# Replacement variants of a nanobody against the TpzA carrier domain

The target was the carrier domain of the nonribosomal peptide synthetase TpzA from Aspergillus terreus.

Target sequence: LATTNEERTLQEIWAQVLHLPSSKVGIDDNFFHLGGDSVNGMQAVVQARARNIPHTLEEIFRWKTIAAILSHLTGRK

Starting nanobody (VHH), numbered sequentially along the chain: QVQLQESGGGLVQAGGSLRLSCTTSGFTISSAMLSWFRQAPGEEREFVGAILSPLGITDYADSVKGRFTISRDNAKNTFYLQMNSLKTEDTAVYYCAKPEGLLFSTRESRMKYWGQGTQVTVSS

Folding the sequences together gives this model.
């Protein structure tokens, strides 16, 4: 379940690029296991940057989930 | 051009280990992506794990995470699947597969090139 504005924002973005309802995108779900790939992963990166949550496709590959990506972003300040 | 061939399957007791090989030709494995899939009798083919070679990043299905490890040997043009702590439910034909181009995906429908498969049977 999304519990912050950043979690909700990424949940909405991932749902859009994956063509899923937002309720089907959990913050602990692996992007690629939801049907994501490197193409729609880059689309998610572009949309997240526009919404002030900049990160990279490599970070999606490495951290895989919304929660893990956001935890990593907080730790690298 | 692109060719994949699995080997190393066989019969193993539960709790045991087995290493599968995927010998490749027709592409540079250090700059490629490769996936392992498996298919048990009467089941659909399912994702097991994948490696994005340039970054060394791996991903695994939840059912095998912590027990299976993907690696490669660039000099031998070979990817490996190390399977530890095997269970009877791991019994399946195992396939290596590659998507077209540089696409990274864990979905069977995105894979263009497939090996012939190698049987792994885990006895209790």
């Amino acid at each position: 379940l999304a519990t912050t504005n950043e979690e909700r924002t990424l949940q909405e973005i991932w749902a859009q690029v994956l063509h899923l309802p937002s309720s089907k995108v959990g913050i602990d779900d692996n992007f690629f296991h939801l049907g994501g790939d490197s193409v729609n992963g880059m689309q998610a990166v572009v949309q997240a940057r526009a919404r002030n949550i900049p990160h990279t496709l490599e970070e999606i590959f490495r951290w895989k989930t919304i929660a893990a990506i956001l935890s990593h972003l907080t730790g690298r300040k | 051009q692109v060719q994949l061939q699995e080997s190393g399957g066989g019969l193993v007791q539960a709790g045991g280990s087995l290493r599968l090989s995927c010998t490749t030709s027709g592409f540079t494995i250090s700059s490629a992506m490769l996936s392992w899939f498996r298919q048990a009798p009467g089941e659909e083919r399912e994702f097991v794990g994948a490696i994005l070679s340039p970054l060394g990043i791996t991903d695994y299905a939840d059912s095998v995470k912590g027990r299976f490890t993907i690696s490669r040997d660039n000099a031998k043009n070979t990817f490996y699947l190390q399977m530890n702590s095997l269970k009877t439910e791991d019994t399946a034909v195992y396939y290596c597969a590659k998507p077209e181009g540089l696409l990274f995906s864990t979905r069977e429908s995105r894979m263009k090139y497939w090996g012939q498969g190698t049987q792994v049977t885990v006895s209790s």

All structures and effects on binding described here were computed, not measured.

## 1. L55E and L103I

Put simply, L55E in CDR2 and L103I in CDR3 were predicted to leave the binder sticking about as tightly as before. Binder Leu55 had packed against target Glu58, and Glu55 placed a like charge beside it. Binder Leu103 had rested on target Asp37, whereas Ile103 only grazed target Ser38. Neither leucine contact appeared essential, and the starting design remained the current lead.

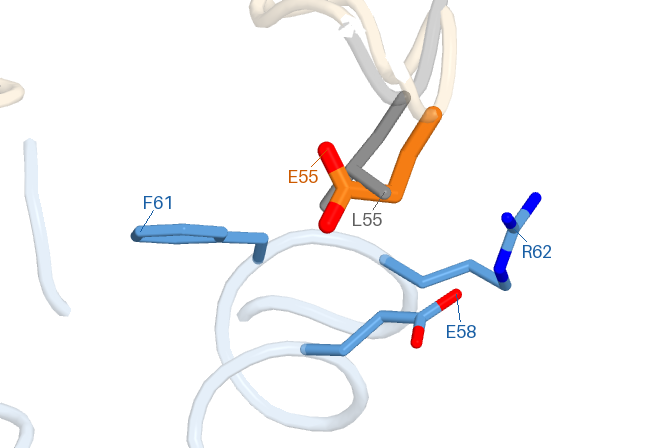
L55E near target Glu58, Phe61 and Arg62, with the old side chain gray, the new one orange and target residues blue. Each close-up shows one of several predicted models, with close polar atoms joined by dashes; a bond that most other predictions lack is treated as absent in the text.

## 2. D59G and L103I

Edited by D59G in CDR2 and L103I, the binder was expected to bind far less strongly. Binder Asp59 had hydrogen-bonded to target Asn30 and His33 and packed against His33 and Lys64. The variant could not be placed reliably and was dropped. Because L103I had been tolerated in variant 1, losing the aspartate side chain was the likelier cause.

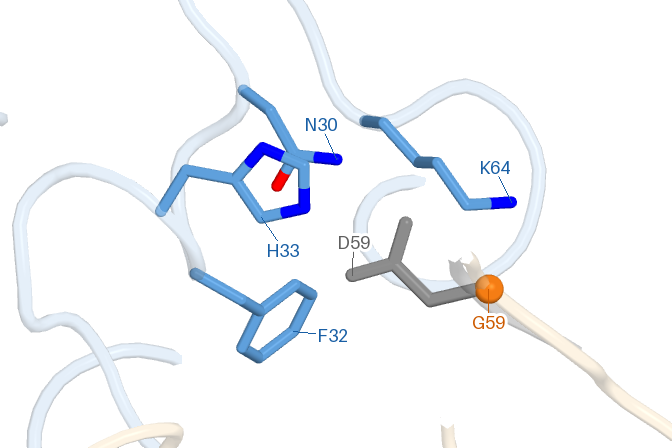
D59G laid onto the earlier design's pose, with target Asn30, Phe32, His33 and Lys64.

## 3. L55V and D59G

Carrying L55V and D59G, the binder was predicted to attach far less firmly. The replacements shortened the side chain facing target Glu58 and again removed the one bonded to target Asn30 and His33. No dependable pose emerged, and neither was kept. The recurrence of D59G strengthened the case that binder Asp59 anchored the interface.

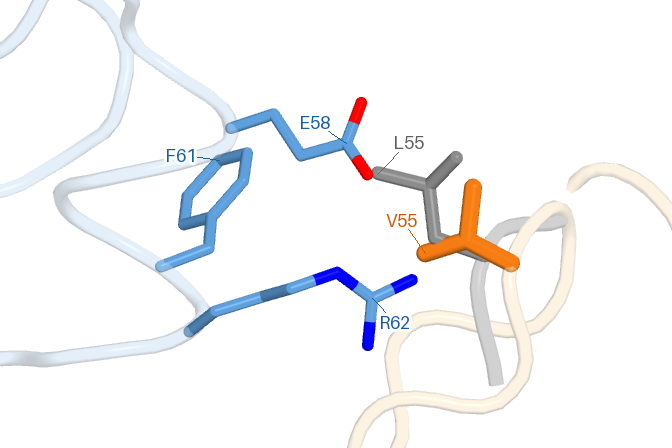
L55V laid onto the earlier design's pose, with target Glu58, Phe61 and Arg62.

## 4. D59T and T106H

Against the current lead, D59T with T106H in CDR3 gave far weaker predicted binding. Binder Thr106 had hydrogen-bonded to the backbone of target Phe32; the new contacts were uncertain. An uncharged threonine may have substituted poorly for Asp59 beside target Asn30 and His33, although the bulkier histidine could also have contributed. Both were discarded.

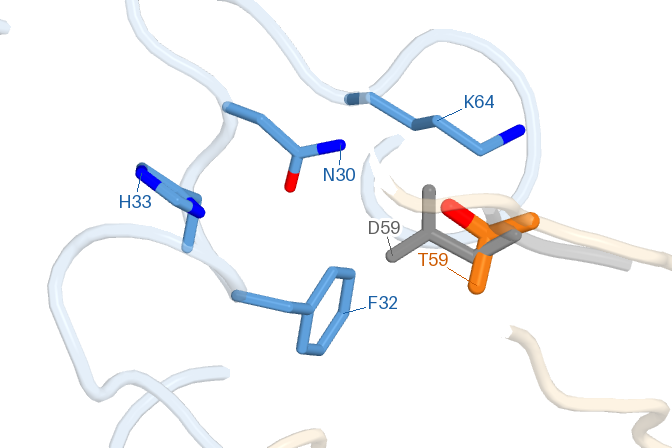
D59T with target Asn30, Phe32, His33 and Lys64.

## 5. L55D and R107S

With L55D and the CDR3 replacement R107S, the modelled interaction roughly matched that of the current lead, which was retained. Binder Asp55 brought a negative charge near target Glu58, again without evident cost. Binder Arg107 had packed against target Gly35, which Ser107 scarcely reached, suggesting that this contact contributed little.

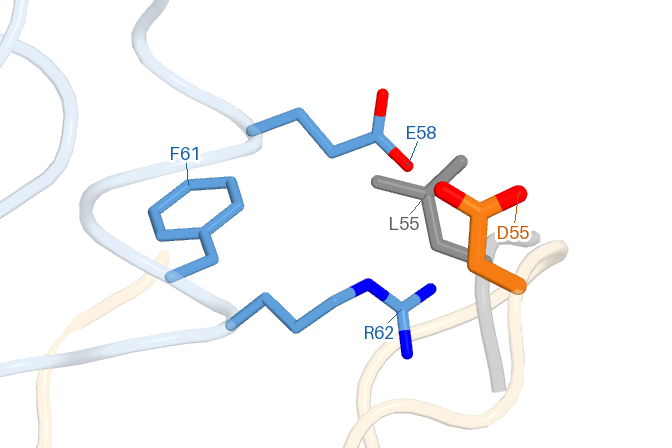
L55D with target Glu58, Phe61 and Arg62.

## 6. D59H and L103F

D59H and L103F were predicted to make the binder stick far less tightly, and were not adopted. Rings replaced both the carboxylate bonded to target Asn30 and His33 and the leucine lying on target Asp37, and no reliable complex resulted. Glycine, threonine and histidine at binder position 59 had now all accompanied large losses, pointing to a need for aspartate's shape or charge.

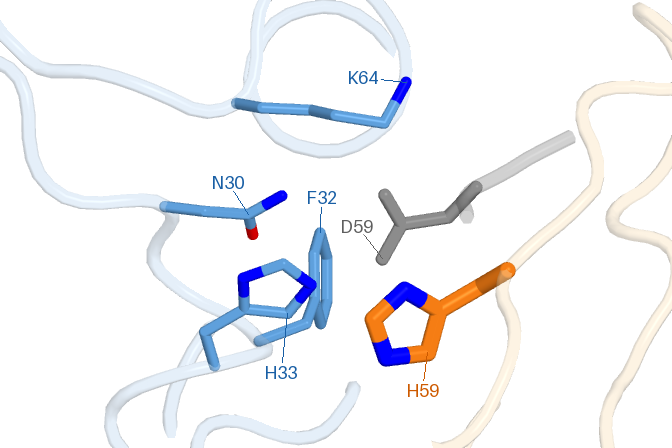
D59H with target Asn30, Phe32, His33 and Lys64.

## 7. I57Q and T106I

After I57Q in CDR2 and T106I, the binder was expected to bind about as strongly as before. Binder Gln57 preserved isoleucine's packing on target Phe61 and Arg62 and added a hydrogen bond to Glu58. Binder Ile106 exchanged the bond to the target backbone for packing on Phe32 and His33.

Elsewhere, binder Leu52, Ser53 and Phe104 gained contact with target Phe32, Phe61 and Ser38, respectively, while binder Leu103 and Phe104 lost their packing on Asp37 and Phe32. Gains and losses may have cancelled, and the current lead stood.

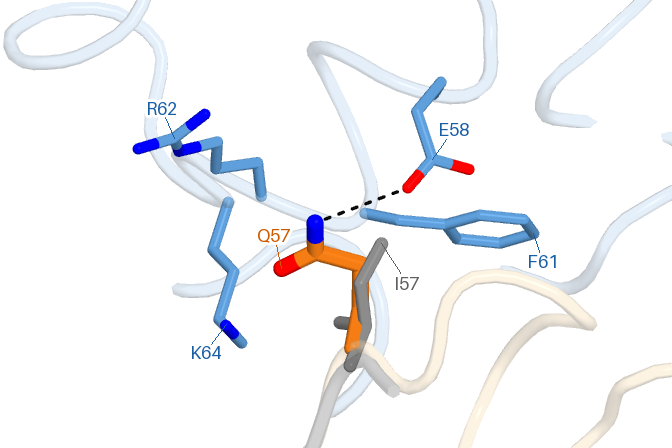
I57Q with target Glu58, Phe61, Arg62 and Lys64.

## 8. F104N and T106Q

Carrying F104N and T106Q in CDR3, the binder was predicted to attach far less firmly. Binder Phe104 had packed against target Phe32 and Phe61, both in helices, while its backbone hydrogen-bonded to target Ser38. The variant had no well-defined pose and was dropped. A small polar amide probably could not replace the aromatic packing, though losing the Thr106 hydroxyl or adding glutamine may also have mattered.

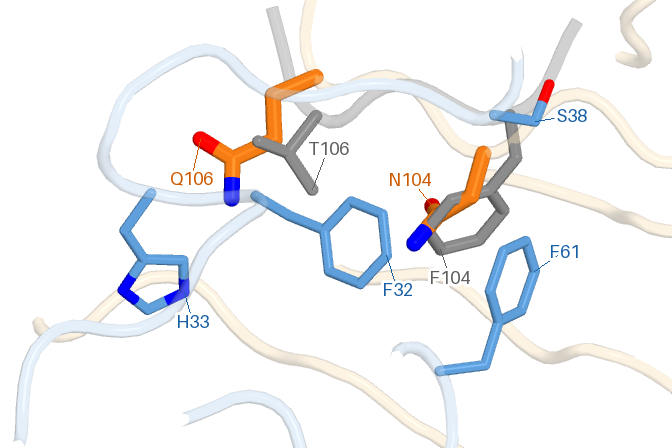
F104N and T106Q with target Phe32, His33, Ser38 and Phe61.

## 9. L103I and R107K

With L103I and R107K, the computed interaction was about equal to that of the current lead. Packing on target Asp37 and Gly35 gave way to glancing contacts of binder Ile103 with Ser38 and binder Lys107 with Gly35. Binder Tyr60 gained a backbone hydrogen bond to target His33. These conservative replacements appeared tolerated but were not carried forward.

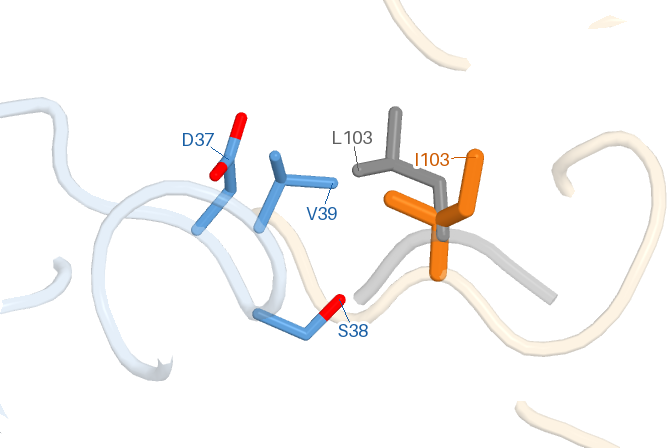
L103I with target Asp37, Ser38 and Val39.

## 10. L55Y and R110G

Relative to the current lead, L55Y with R110G in CDR3 gave weaker predicted binding and was set aside. Binder Arg110 had formed a salt bridge with target Asp37, and Leu55 had lain against target Glu58. Without a trustworthy pose, the effects of lost charge, a more flexible loop and a bulky tyrosine could not be separated.

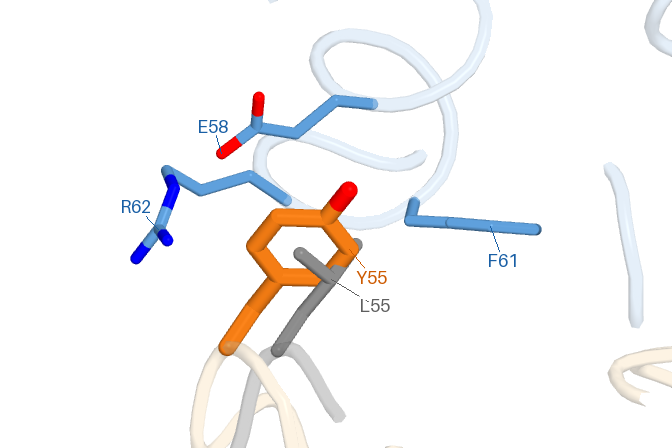
L55Y with target Glu58, Phe61 and Arg62.

## 11. L103F and T106V

Put simply, L103F and T106V made the binder stick more tightly in the prediction. Binder Phe103 kept leucine's contact with target Asp37 and extended to Val39. Binder Val106, similar in shape to threonine but nonpolar, packed against target Phe32 instead of bonding to its backbone. Binder Tyr60 also gained a backbone hydrogen bond to target His33.

Added hydrophobic contact plausibly explained the gain, although neither replacement was tested alone. This variant became the current lead.

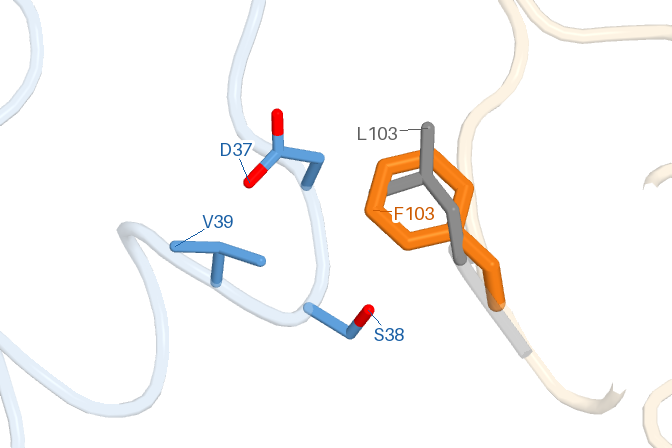
L103F with target Asp37, Ser38 and Val39.

## 12. L55T and V106Q

Edited by L55T and V106Q, the current lead was expected to bind less strongly. Polar side chains replaced those packed on target Glu58 and Phe32, and the binder's placement became uncertain. Since position 55 had tolerated even acidic residues, glutamine beside the target's aromatic ring was the more probable cause. Neither replacement was kept.

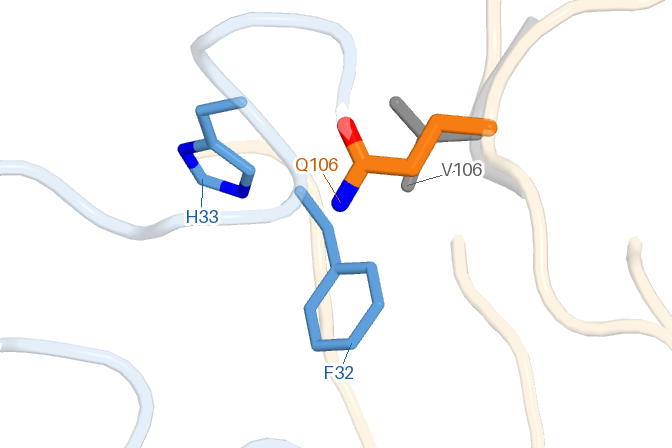
V106Q with target Phe32 and His33.

## 13. M33V and R110K

Carrying M33V in CDR1 and R110K, the binder was predicted to attach more firmly. Neither methionine nor valine at binder position 33 touched the target consistently, and binder Lys110 lost arginine's salt bridge to target Asp37 without finding another stable partner. The contacts did not explain the gain. Both replacements entered the current lead.

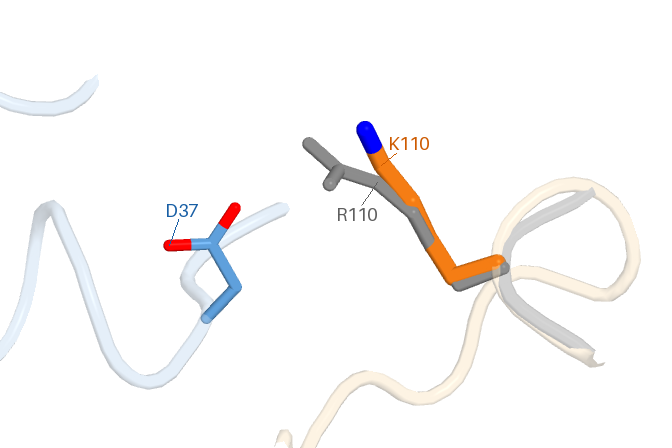
R110K with target Asp37.

## 14. G56D and V106T

Compared with the current lead, G56D in CDR2 with V106T was computed to bind more weakly. Binder Val106, which by now packed on target Phe32 and His33, reverted to a threonine that touched Phe32 and bonded to its backbone but lost His33. This fitted a preference for nonpolar packing there. However, although binder position 56 made no lasting contact before or after, replacing its glycine could have strained the loop. The variant was dropped.

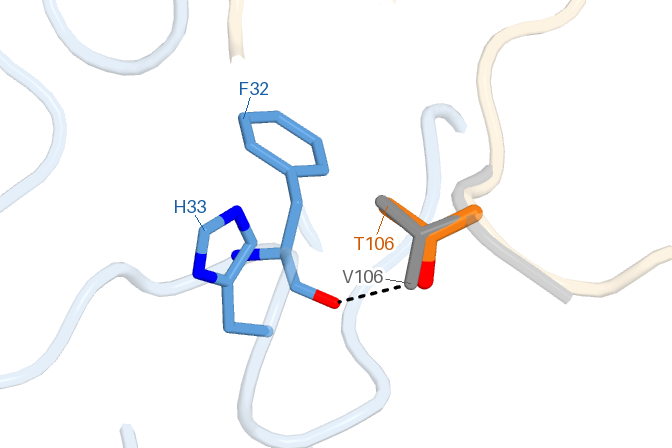
V106T with target Phe32 and His33.

## 15. L52Y and F103S

With L52Y in CDR2 and F103S, the modelled interaction was weaker than that of the current lead, which was retained. Binder Tyr52 packed on target Phe61 as leucine had. Binder Phe103 had covered target Asp37, Ser38 and Val39, whereas Ser103 only brushed Ser38. Losing that coverage was the likelier cause, and a new salt bridge from binder Lys110 to target Asp37 evidently did not compensate.

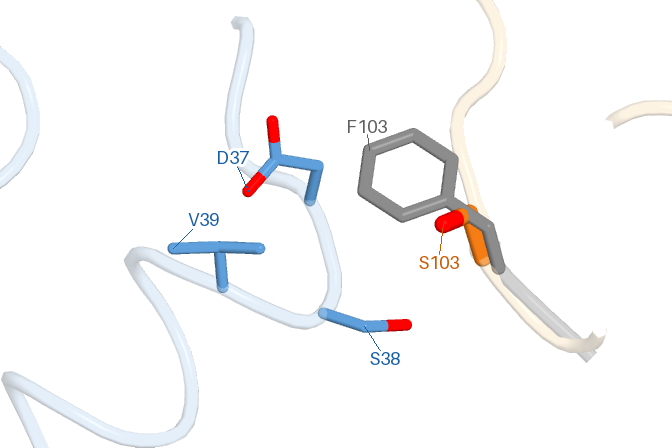
F103S with target Asp37, Ser38 and Val39.

## 16. P54A and P99A

P54A in CDR2 and P99A in CDR3 were predicted to make the binder stick more tightly. Neither position contacted the target steadily before or after, but binder Leu55 gained packing on target Phe61 and a backbone hydrogen bond to target Arg62. Removing proline's backbone constraint may have let the loops settle more closely, though the two effects were not separated. Both replacements were carried forward.

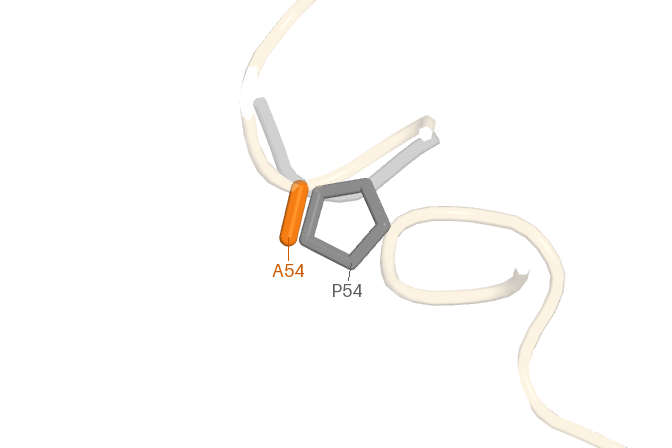
P54A, with no target residue close enough to be drawn.

## Final design and target preferences

Variant 16 was the best overall. It combined M33V, P54A, P99A, L103F, T106V and R110K, and its predicted binding was far stronger than that of the starting design, with a confidently modelled interface.

Final sequence: QVQLQESGGGLVQAGGSLRLSCTTSGFTISSAVLSWFRQAPGEEREFVGAILSALGITDYADSVKGRFTISRDNAKNTFYLQMNSLKTEDTAVYYCAKAEGLFFSVRESKMKYWGQGTQVTVSS

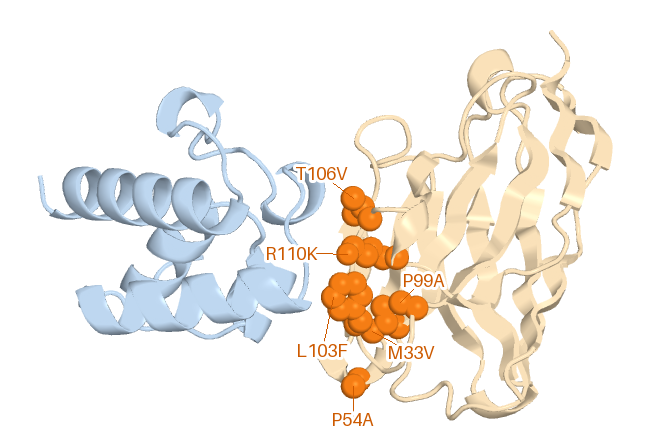
The final complex, with the target pale blue, the binder pale orange and side chains that differ from the start as orange spheres.

The predictions favored two apparent anchors in the binder: Asp59, hydrogen-bonded to target Asn30 and His33, and Phe104, packed on target Phe32 and Phe61 with its backbone bonded to Ser38. Beside them, they favored an aromatic ring at position 103 across target Asp37 to Val39, and a compact nonpolar side chain at 106 against target Phe32. In CDR2, binder Leu52, Leu55 and Ile57 gathered on target Phe61, and Thr58 made a backbone hydrogen bond to target Lys64. Alanines at 54 and 99 were favored as a pair, as was Val33 with Lys110.

Binder positions 55, 57 and 107 tolerated some polar replacements, and the salt bridge from position 110 appeared dispensable. Although every inference rested on paired replacements, the predictions argued most strongly against replacing Asp59 or Phe104, and also against a small polar residue at 103 or a polar one at 106.